# Mutations in an antibody Fv against ribosomal silencing factor RsfS

The target was RsfS from a bacterium of the PVC group, a factor that keeps the large and small ribosomal subunits from joining.

Target sequence: MDVMMTAEEQARRIAQALEDCKGTDVKVYDVRGKSALADFYVVATGAAAPHLKALIAASQRAMKEAGVASYRTSGDPESGWIVVDYIDVIVHVFSPEARAYYALEKLWV

The site spanned a patch of β-strands, neighbouring loops with acidic side chains and exposed backbone, and a largely hydrophobic helical stretch near the C-terminus. The binder was an antibody Fv, numbered here sequentially along each chain, with its residues marked VH or VL.

Starting Fv: VH: EVQLVESGGGLVQPGGSLRLSCAASGYTFTIMAMNWVRQAPGKGLEWVGIIRVYRGKTRYNQKFKDRFTISVDKSKNTLYLQMNSLRAEDTAVYYCARTLGIIGQYVLDYWGQGTLVTVSS VL: DIQMTQSPSSLSASVGDRVTITCRASKTILYFVAWYQQKPGKAPKLLIYSADTLQSGVPSRFSGSGSGTDFTLTISSLQPEDFATYYCQQEVWVPATFGQGTKVEIK

Co-folded model of the target and the binder:
């Protein structure tokens, strides 16, 4: 029933959940027309592996409350990079070191 | 074992239409994105488009957007390519391929064996 | 569209040789390049993704490197089954694009 939430609304909801869970440097990127897989990317930093897990869980809870189930989760908290795929929105949560190393955001600026 | 099997290729006159099918098995069809890629005889690979199977969301190489349509039948685990207004330069082997999924990457981890489309008078 | 330029277009090599193929993107793709092997009459087979990650079941003599715009596929000791055409592909920008291919032939 709640499939009417737009990709932009989903991205904003996820970004808020990550901020509420003390994620830092939370950014939303509009990649409509640029990416083959999603309309928006949401990126955030967590302090350590347990915090990365908590951030992902916060996004999943917020989206479940809105009637959108996560499609897939990939990555390992101990590696410093976890990805959650909500189809229209893809969420990347990084440790500070992994965010700097992979520099994924350079693709979208 | 993941298997992708294309069918529906054949000889078609210029201006004609053809629908290709790709039967998928060995994995949960709805959780992956699916692609069409073509290869003209003796030439390289050219991406046609992608569909996110779960919601049917498509993206196309703009070269084909007005003539080619990608769709799925989730109940049959089947991907389709509808090709209209065919031209001689559309002669190629057409492959379906599965996206290796989650990291926002567009990587084709399993390919079918292809089906040949020949557009000739 | 992002152009992917492979070099060389073809090469001849002997079993046991080290083979290097390069791929240049017209715009940065960070590390988002995949490499495929294709034998005549067969579908392409994924070898490497994300520049240096080896696909499951691919022999360790295949390796990848590079970032930004310049990428390399290396076969450390060429085997008889490695004579094929190799393609790079950028994984990021719509439309997905492939290099023109590099044919590796027996000397």
């Amino acid at each position: 029933m709640d499939v009417m939430m737009t990709a932009e609304e989903q991205a904003r909801r996820i970004a808020q959940a990550l901020e509420d869970c003390k994620g830092t440097d939370v950014k939303v990127y509009d990649v409509r027309g640029k990416s083959a897989l999603a309309d928006f990317y949401v990126v955030a930093t967590g302090a350590a592996a347990p915090h990365l897990k908590a951030l992902i869980a916060a996004s999943q809870r917020a989206m479940k409350e809105a009637g959108v189930a996560s499609y897939r989760t990939s990555g390992d908290p101990e590696s410093g990079w976890i990805v959650v795929d909500y189809i229209d929105v893809i969420v990347h949560v990084f440790s500070p070191e992994a965010r700097a190393y992979y520099a994924l955001e350079k693709l979208w600026v | 074992e993941v298997q992708l099997v294309e069918s529906g290729g054949g000889l078609v006159q210029p201006g004609g239409s053809l629908r290709l099918s790709c039967a998928a098995s060995g994995y949960t069809f709805t959780i992956m994105a699916m692609n069409w890629v073509r290869q003209a005889p003796g030439k390289g690979l050219e991406w046609v488009g992608i569909i996110r199977v779960y919601r049917g969301k498509t993206r196309y190489n703009q070269k084909f957007k007005d003539r080619f349509t990608i769709s799925v039948d989730k109940s049959k685990n089947t991907l389709y390519l509808q090709m209209n207004s065919l031209r001689a330069e559309d002669t190629a082997v057409y492959y379906c391929a599965r996206t290796l999924g989650i990291i926002g990457q567009y990587v084709l981890d399993y390919w079918g064996q292809g089906t040949l489309v020949t557009v000739s008078s | 569209d992002i152009q992917m330029t492979q070099s060389p277009s073809s090469l001849s090599a002997s079993v046991g040789d080290r083979v290097t193929i390069t791929c240049r993107a017209s715009k940065t793709i960070l590390y988002f390049v995949a490499w495929y092997q294709q034998k005549p009459g067969k579908a392409p087979k994924l070898l490497i993704y994300s520049a240096d990650t080896l696909q499951s079941g691919v022999p360790s003599r295949f390796s990848g490197s590079g970032s930004g715009t310049d990428f390399t596929l290396t076969i450390s000791s060429l085997q008889p089954e490695d004579f094929a055409t190799y393609y790079c592909q950028q994984e990021v920008w719509v439309p997905a694009t492939f290099g023109q291919g590099t044919k590796v032939e027996i000397k």

All structures and binding effects described here were computed, and none was measured.

## VH M32D and VH R55V

VH Met32, in CDR-H1, made a backbone hydrogen bond to target Tyr71. VH Arg55, in CDR-H2, lay against target Ile87 and formed a salt bridge with target Asp88. The mutant scored about level with the start, which remained the running best. VH Asp32 only grazed target Tyr71, while VH Val55 kept the Ile87 contact without the salt bridge. Neither lost bond appeared essential.

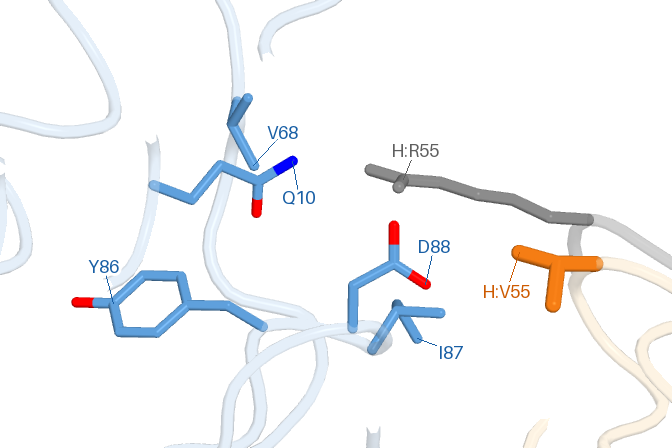
VH R55V near target Tyr86, Ile87 and Asp88, with the old side chain in gray, the new one in orange and target residues in blue. Throughout, dashed lines are the polar contacts of just the one model drawn; the text counts only contacts that most of the models share.

## VH I31V

VH Ile31, in CDR-H1, rested on target Tyr71 and made a backbone hydrogen bond to it. Predicted binding was essentially unchanged, and the mutation was not kept. Valine preserved both interactions, suggesting that the extra carbon of isoleucine contributed little.

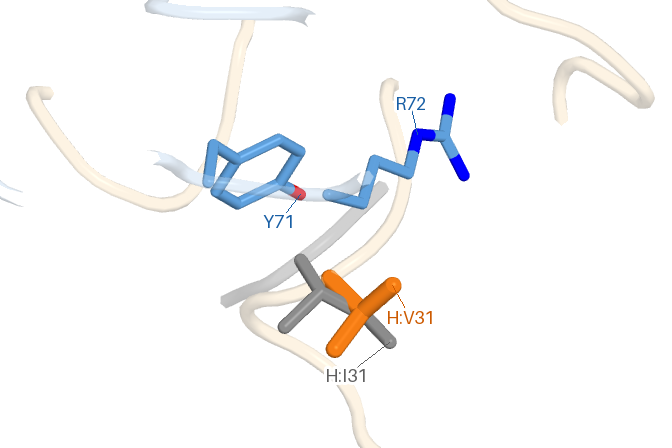
VH I31V beside target Tyr71 and Arg72.

## VH R52P and VH G104K

VH Arg52, in CDR-H2, formed a salt bridge with target Asp85, hydrogen-bonded to the backbone of target Leu37 and Ile87, and leaned on Ile87. VH Gly104, in CDR-H3, just reached target Leu37. This mutant was predicted to bind far more weakly and could not be placed reliably on the target. Proline cannot supply arginine's polar bonds, and lysine may have crowded the interface, but the two effects were not separated.

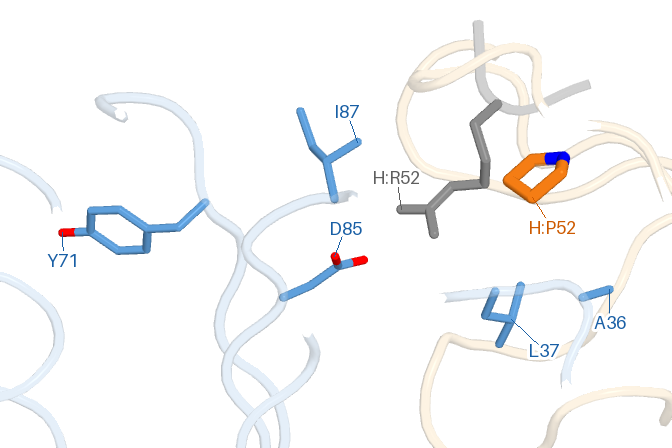
VH R52P with target Leu37, Asp85 and Ile87.

## VH I31D and VH R55T

These mutations replaced VH Ile31, which touched target Tyr71, and VH Arg55, which engaged target Ile87 and Asp88. By the score, the mutant was inferior to the running best. Its modelled complex was too uncertain to show new contacts, so the cause could not be assigned to either mutation.

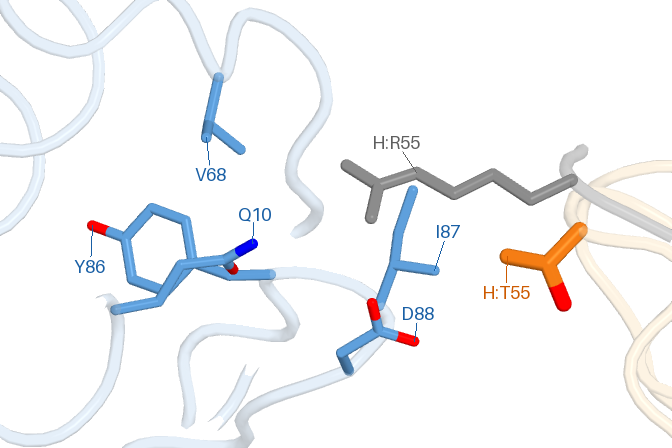
VH R55T near target Tyr86, Ile87 and Asp88.

## VH R55K

VH Arg55, the partner of target Ile87 and Asp88, was exchanged for another long, basic residue. The score hardly moved, and arginine stayed. Lysine reproduced both the packing and the salt bridge, which probably explained the tie.

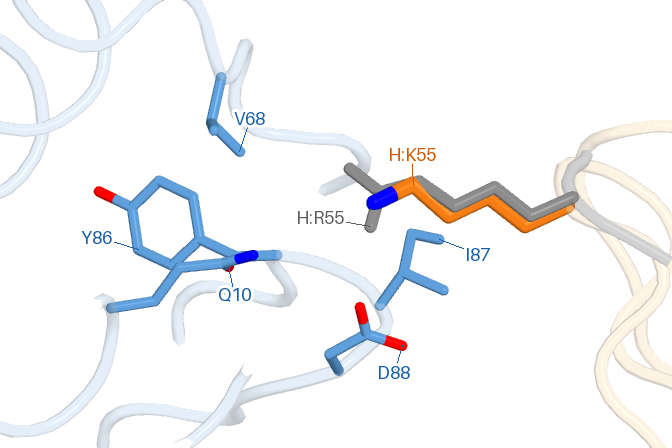
VH R55K beside target Ile87 and Asp88.

## VH Y106L

VH Tyr106, in CDR-H3, made only glancing contact with target Ala36 and Leu37. The leucine mutant was predicted to bind more tightly and became the running best. Leucine touched the same residues just as lightly. Elsewhere, VH Ile31 gained contact with target Arg72, and VH Arg52 came close to that same positive charge. The local contacts did not explain the gain, although a smaller side chain may have let the loops settle differently.

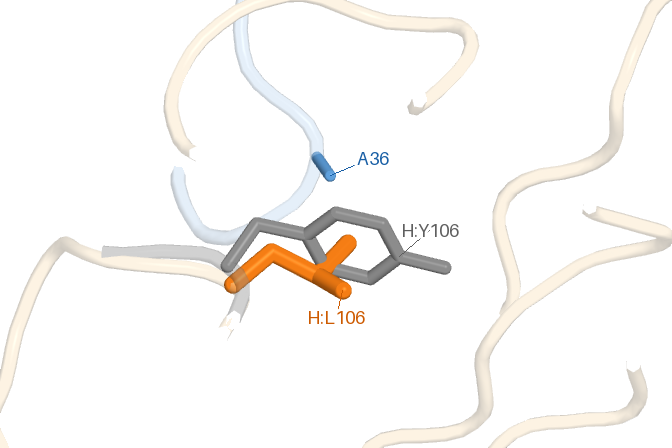
VH Y106L next to target Ala36.

## VL V92D and VL W93Y

In CDR-L3, VL Val92 and VL Trp93 both sat against target Leu107, and the tryptophan also met target Lys34. The mutant was far inferior by the score to the running best, which now carried VH Y106L. No dependable binding geometry emerged. A carboxylate beside leucine was a plausible cost, though the tyrosine may also have contributed.

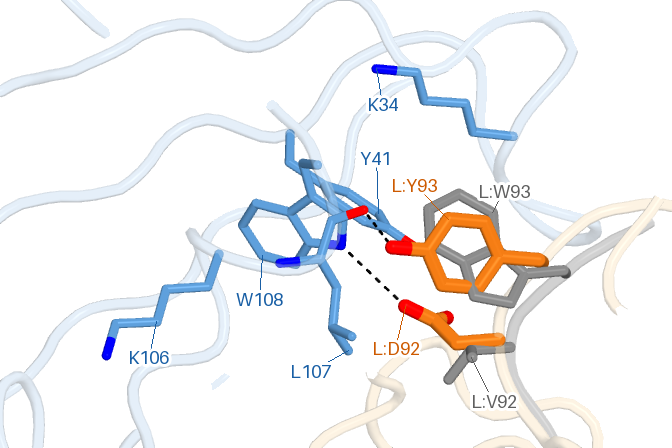
VL V92D and VL W93Y near target Lys34, Leu107 and Trp108.

## VH R52M and VH I103L

VH Arg52 bonded to target Asp85 and the Leu37 backbone. VH Ile103, in CDR-H3, lay across the target strands at Arg72, Ser74, Val83, Asp85 and Ile90. Much weaker binding was predicted for the mutant, whose position on the target was unresolved. Methionine lacks arginine's charge and hydrogen-bond donors, while leucine branches differently from isoleucine. Either change could have been responsible.

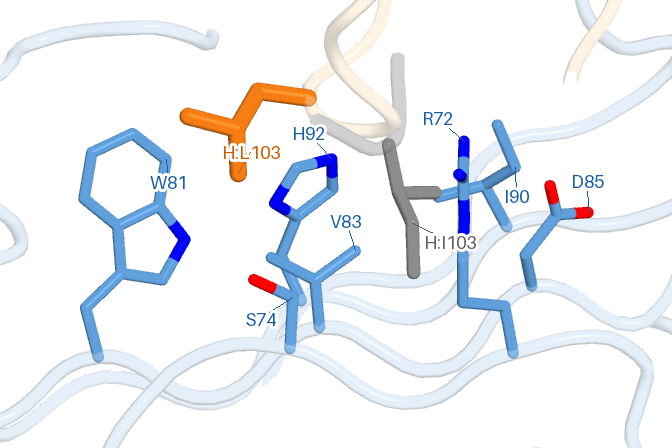
VH I103L among target Arg72, Ser74, Val83, Asp85 and Ile90.

## VH I50W and VL Y31S

VH Ile50, in CDR-H2, brushed target Ala36 and Leu37, and VL Tyr31, in CDR-L1, rested against target Tyr102. The score placed this mutant far below the running best.

VH Trp50 packed against target Ala36 and Leu37 and hydrogen-bonded to the Ala36 backbone, while VL Ser31 had no stable contact. Around target Ala36, VH Leu106 and VL Val92 gained interactions as VH Arg59 and VL Val94 lost theirs. The missing aromatic contact or this rearrangement may have outweighed what tryptophan added.

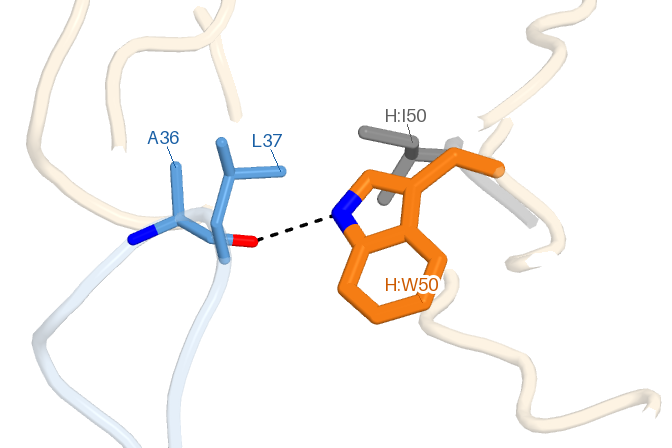
VH I50W beside target Ala36 and Leu37.

## VL L30D

VL Leu30, in CDR-L1, nestled against Leu104 and Leu107 in the target's helical stretch. With this mutation alone, the Fv was predicted to bind far more weakly. Aspartate still reached target Leu107 but lost Leu104. The likely penalty was reduced hydrophobic packing, together with the cost of drawing a charge out of water onto a nonpolar surface.

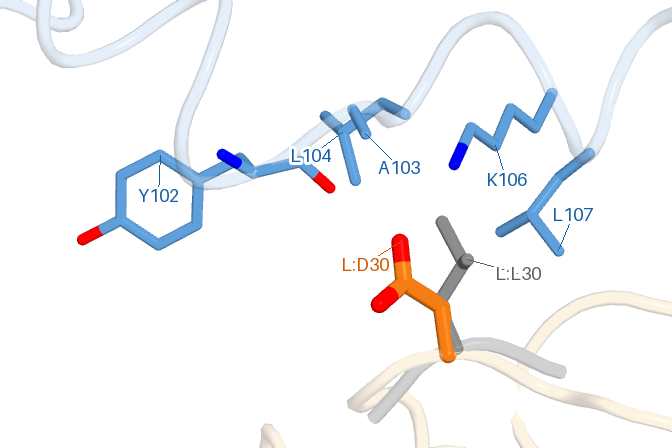
VL L30D with target Leu104, Lys106 and Leu107.

## VH R52M and VL V92E

This pair altered VH Arg52, with its bonds to target Asp85 and Leu37, and VL Val92, which touched target Leu107. It was far inferior by the score and gave no trustworthy model of the complex. Every mutant lacking VH Arg52 had fared badly, as had both with an acid at VL position 92, but each carried a second mutation that left the cause open.

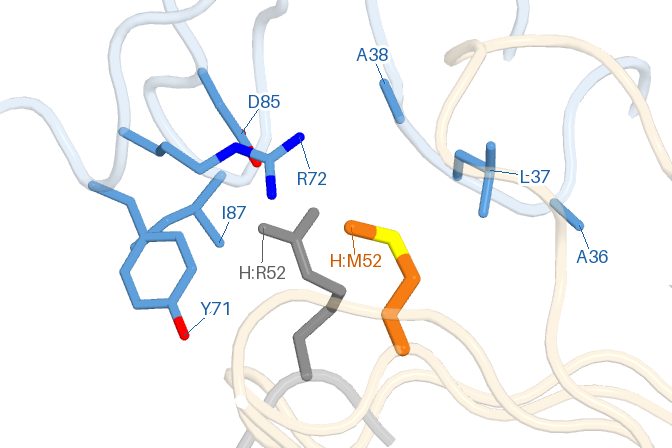
VH R52M near target Leu37, Arg72, Asp85 and Ile87.

## VL F32I

The ring of VL Phe32, in CDR-L1, covered target Leu104 and Leu107. The isoleucine mutant was predicted to bind more weakly. It only skimmed the two leucines, and a new contact between VL Tyr31 and target Leu104 did not make up the difference. The position seemed to need the reach and breadth of the ring as well as its hydrophobicity.

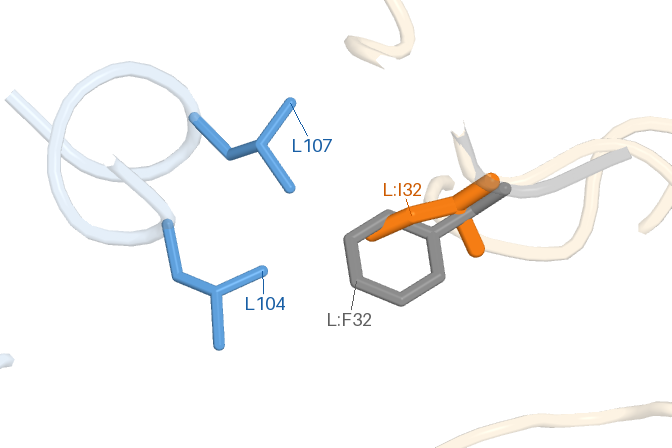
VL F32I facing target Leu104 and Leu107.

## VH G101E and VL L30W

VH Gly101, in CDR-H3, lay at the edge of contact with target Arg72, while VL Leu30 met target Leu104 and Leu107. The result was far inferior by the score, with a complex too uncertain to interpret. Both mutations added bulk, so crowding at either site was possible, as was a loss of glycine's backbone freedom.

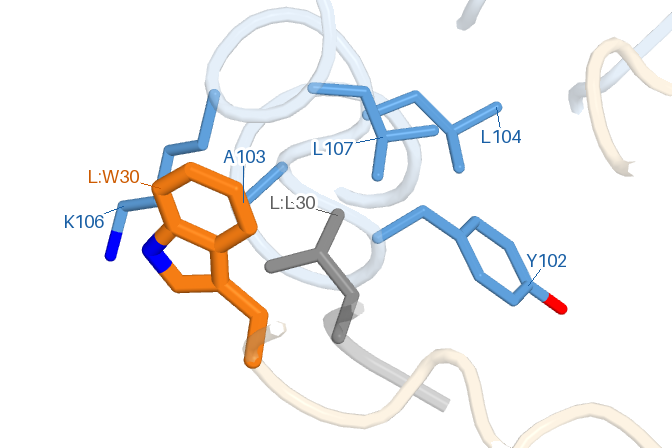
VL L30W near target Tyr102, Leu104 and Leu107.

## VH R55H and VL L30Y

Ring-bearing residues replaced VH Arg55, at target Ile87 and Asp88, and VL Leu30, at target Leu104 and Leu107. Predicted binding was far weaker, and no contacts could be read with confidence. VH position 55 had tolerated lysine and valine, whereas every mutant lacking VL Leu30 had scored poorly. That pointed toward the tyrosine without isolating it.

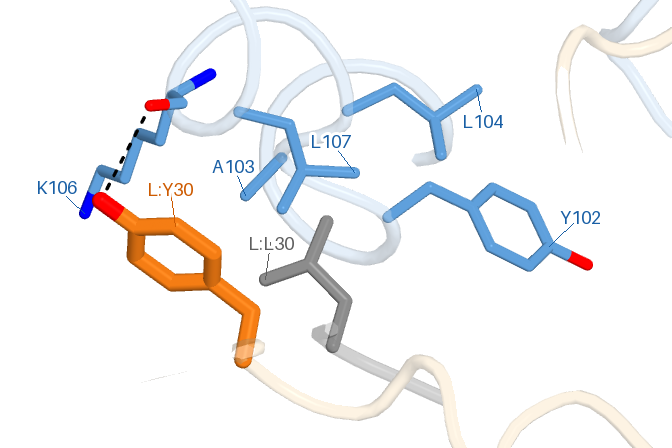
VL L30Y beside target Leu104, Lys106 and Leu107.

## VH M32T

VH Met32 contributed a backbone hydrogen bond to target Tyr71. The threonine mutant was comparable by the score and was not carried forward. It made no persistent target contact at that position, but VH Gly101 gained a backbone hydrogen bond to target Arg72. One bond may have offset the other.

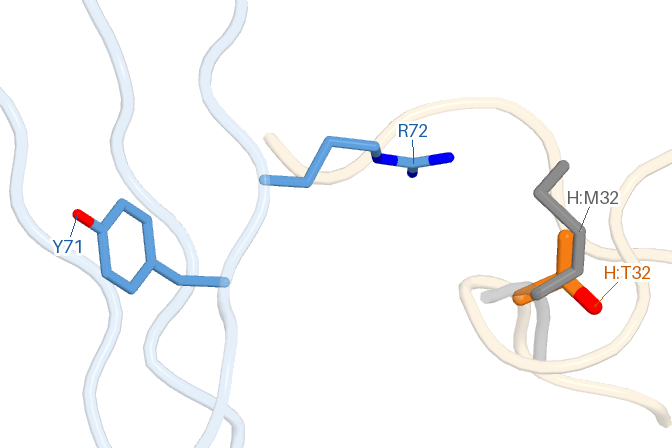
VH M32T near target Tyr71 and Arg72.

## VH Y54S and VL W93L

VH Tyr54, in CDR-H2, lay against target Tyr71 and Ile87, and VL Trp93 against target Lys34 and Leu107. The mutant was superior by the score, so both mutations joined VH Y106L in the running best.

VH Ser54 only grazed target Ile87, and VL Leu93 lightly touched target Lys34, Leu107 and Trp108. VH Gly101 gained a backbone hydrogen bond to target Arg72, while VH Ile31 lost its contact there. The sparser packing did not explain the gain. Removing one or both large rings may have eased the fit of nearby loops.

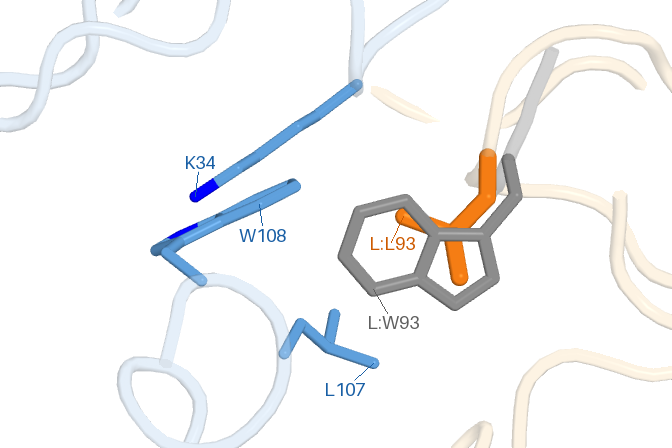
VL W93L with target Lys34, Leu107 and Trp108.

## VH I31D and VL L93M

VH Ile31 held target Tyr71 through packing and a backbone hydrogen bond, and VL Leu93 sat loosely by target Lys34, Leu107 and Trp108. This mutant was predicted to bind more tightly and became the running best.

VH Asp31 kept only the backbone bond, while VL Met93 settled against target Leu107 and Trp108. VH Arg59 gained packing with target Leu37 and Ala38 and lost its hydrogen bond to the Ser35 backbone. Flexible, unbranched methionine may have fitted the helical surface better than leucine. However, VH I31D had also appeared in an inferior mutant with VH R55T, and neither present mutation was tested alone.

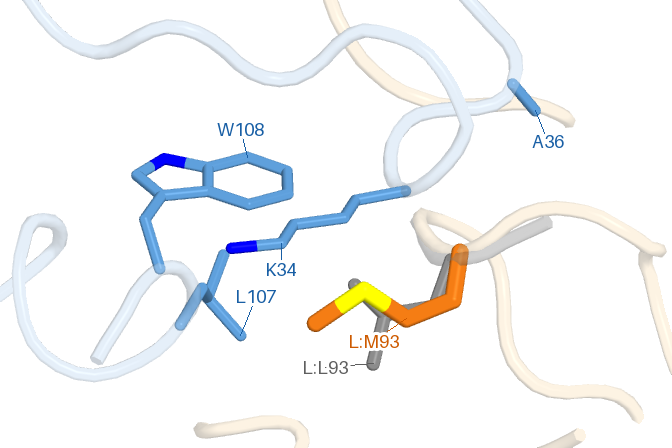
VL L93M beside target Lys34, Leu107 and Trp108.

## The overall best design

The best design carried VH I31D, VH Y54S, VH Y106L and VL W93M, the last reached by way of leucine. It was predicted to bind far more tightly than the start, and its interface was modelled with confidence.

Final Fv: VH: EVQLVESGGGLVQPGGSLRLSCAASGYTFTDMAMNWVRQAPGKGLEWVGIIRVSRGKTRYNQKFKDRFTISVDKSKNTLYLQMNSLRAEDTAVYYCARTLGIIGQLVLDYWGQGTLVTVSS VL: DIQMTQSPSSLSASVGDRVTITCRASKTILYFVAWYQQKPGKAPKLLIYSADTLQSGVPSRFSGSGSGTDFTLTISSLQPEDFATYYCQQEVMVPATFGQGTKVEIK

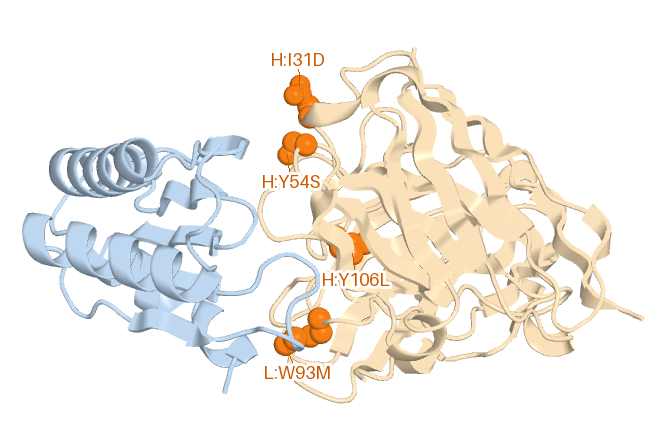
The whole final complex, with RsfS in pale blue, the Fv in pale orange and side chains that differ from the start as orange spheres.

## What the predictions favored against RsfS

At the target's helical stretch, the predictions favored closely fitted hydrophobic side chains. Single mutations gave the clearest support to VL Leu30 and VL Phe32 over target Leu104 and Leu107. VL Tyr31, Val92 and Met93 completed the cover from target Tyr102 to Trp108.

At the acidic residues, the favored designs kept a basic CDR-H2. VH Arg52 paired with target Asp85, VH Lys57 with target Asp39 and Asp88, and VH Arg59 with target Asp39. The salt bridge from VH Arg55 appeared more dispensable. VH Ile103 supplied a branched hydrophobic contact across the strands, and backbone hydrogen bonds tied VH Asp31 and Gly101 to target Tyr71 and Arg72, and VL Val92 and Val94 to target Ala36 and Lys34.

The predictions preferred leucine to tyrosine at VH position 106 and, as a pair, smaller nonaromatic residues at VH position 54 and VL position 93. They argued directly against aspartate at VL position 30 and isoleucine at VL position 32. On the less certain evidence of double mutants, they also disfavored losing VH Arg52 or VL Tyr31, placing an acid at VL position 92, and adding bulk at VL position 30 or VH positions 50, 101 and 104.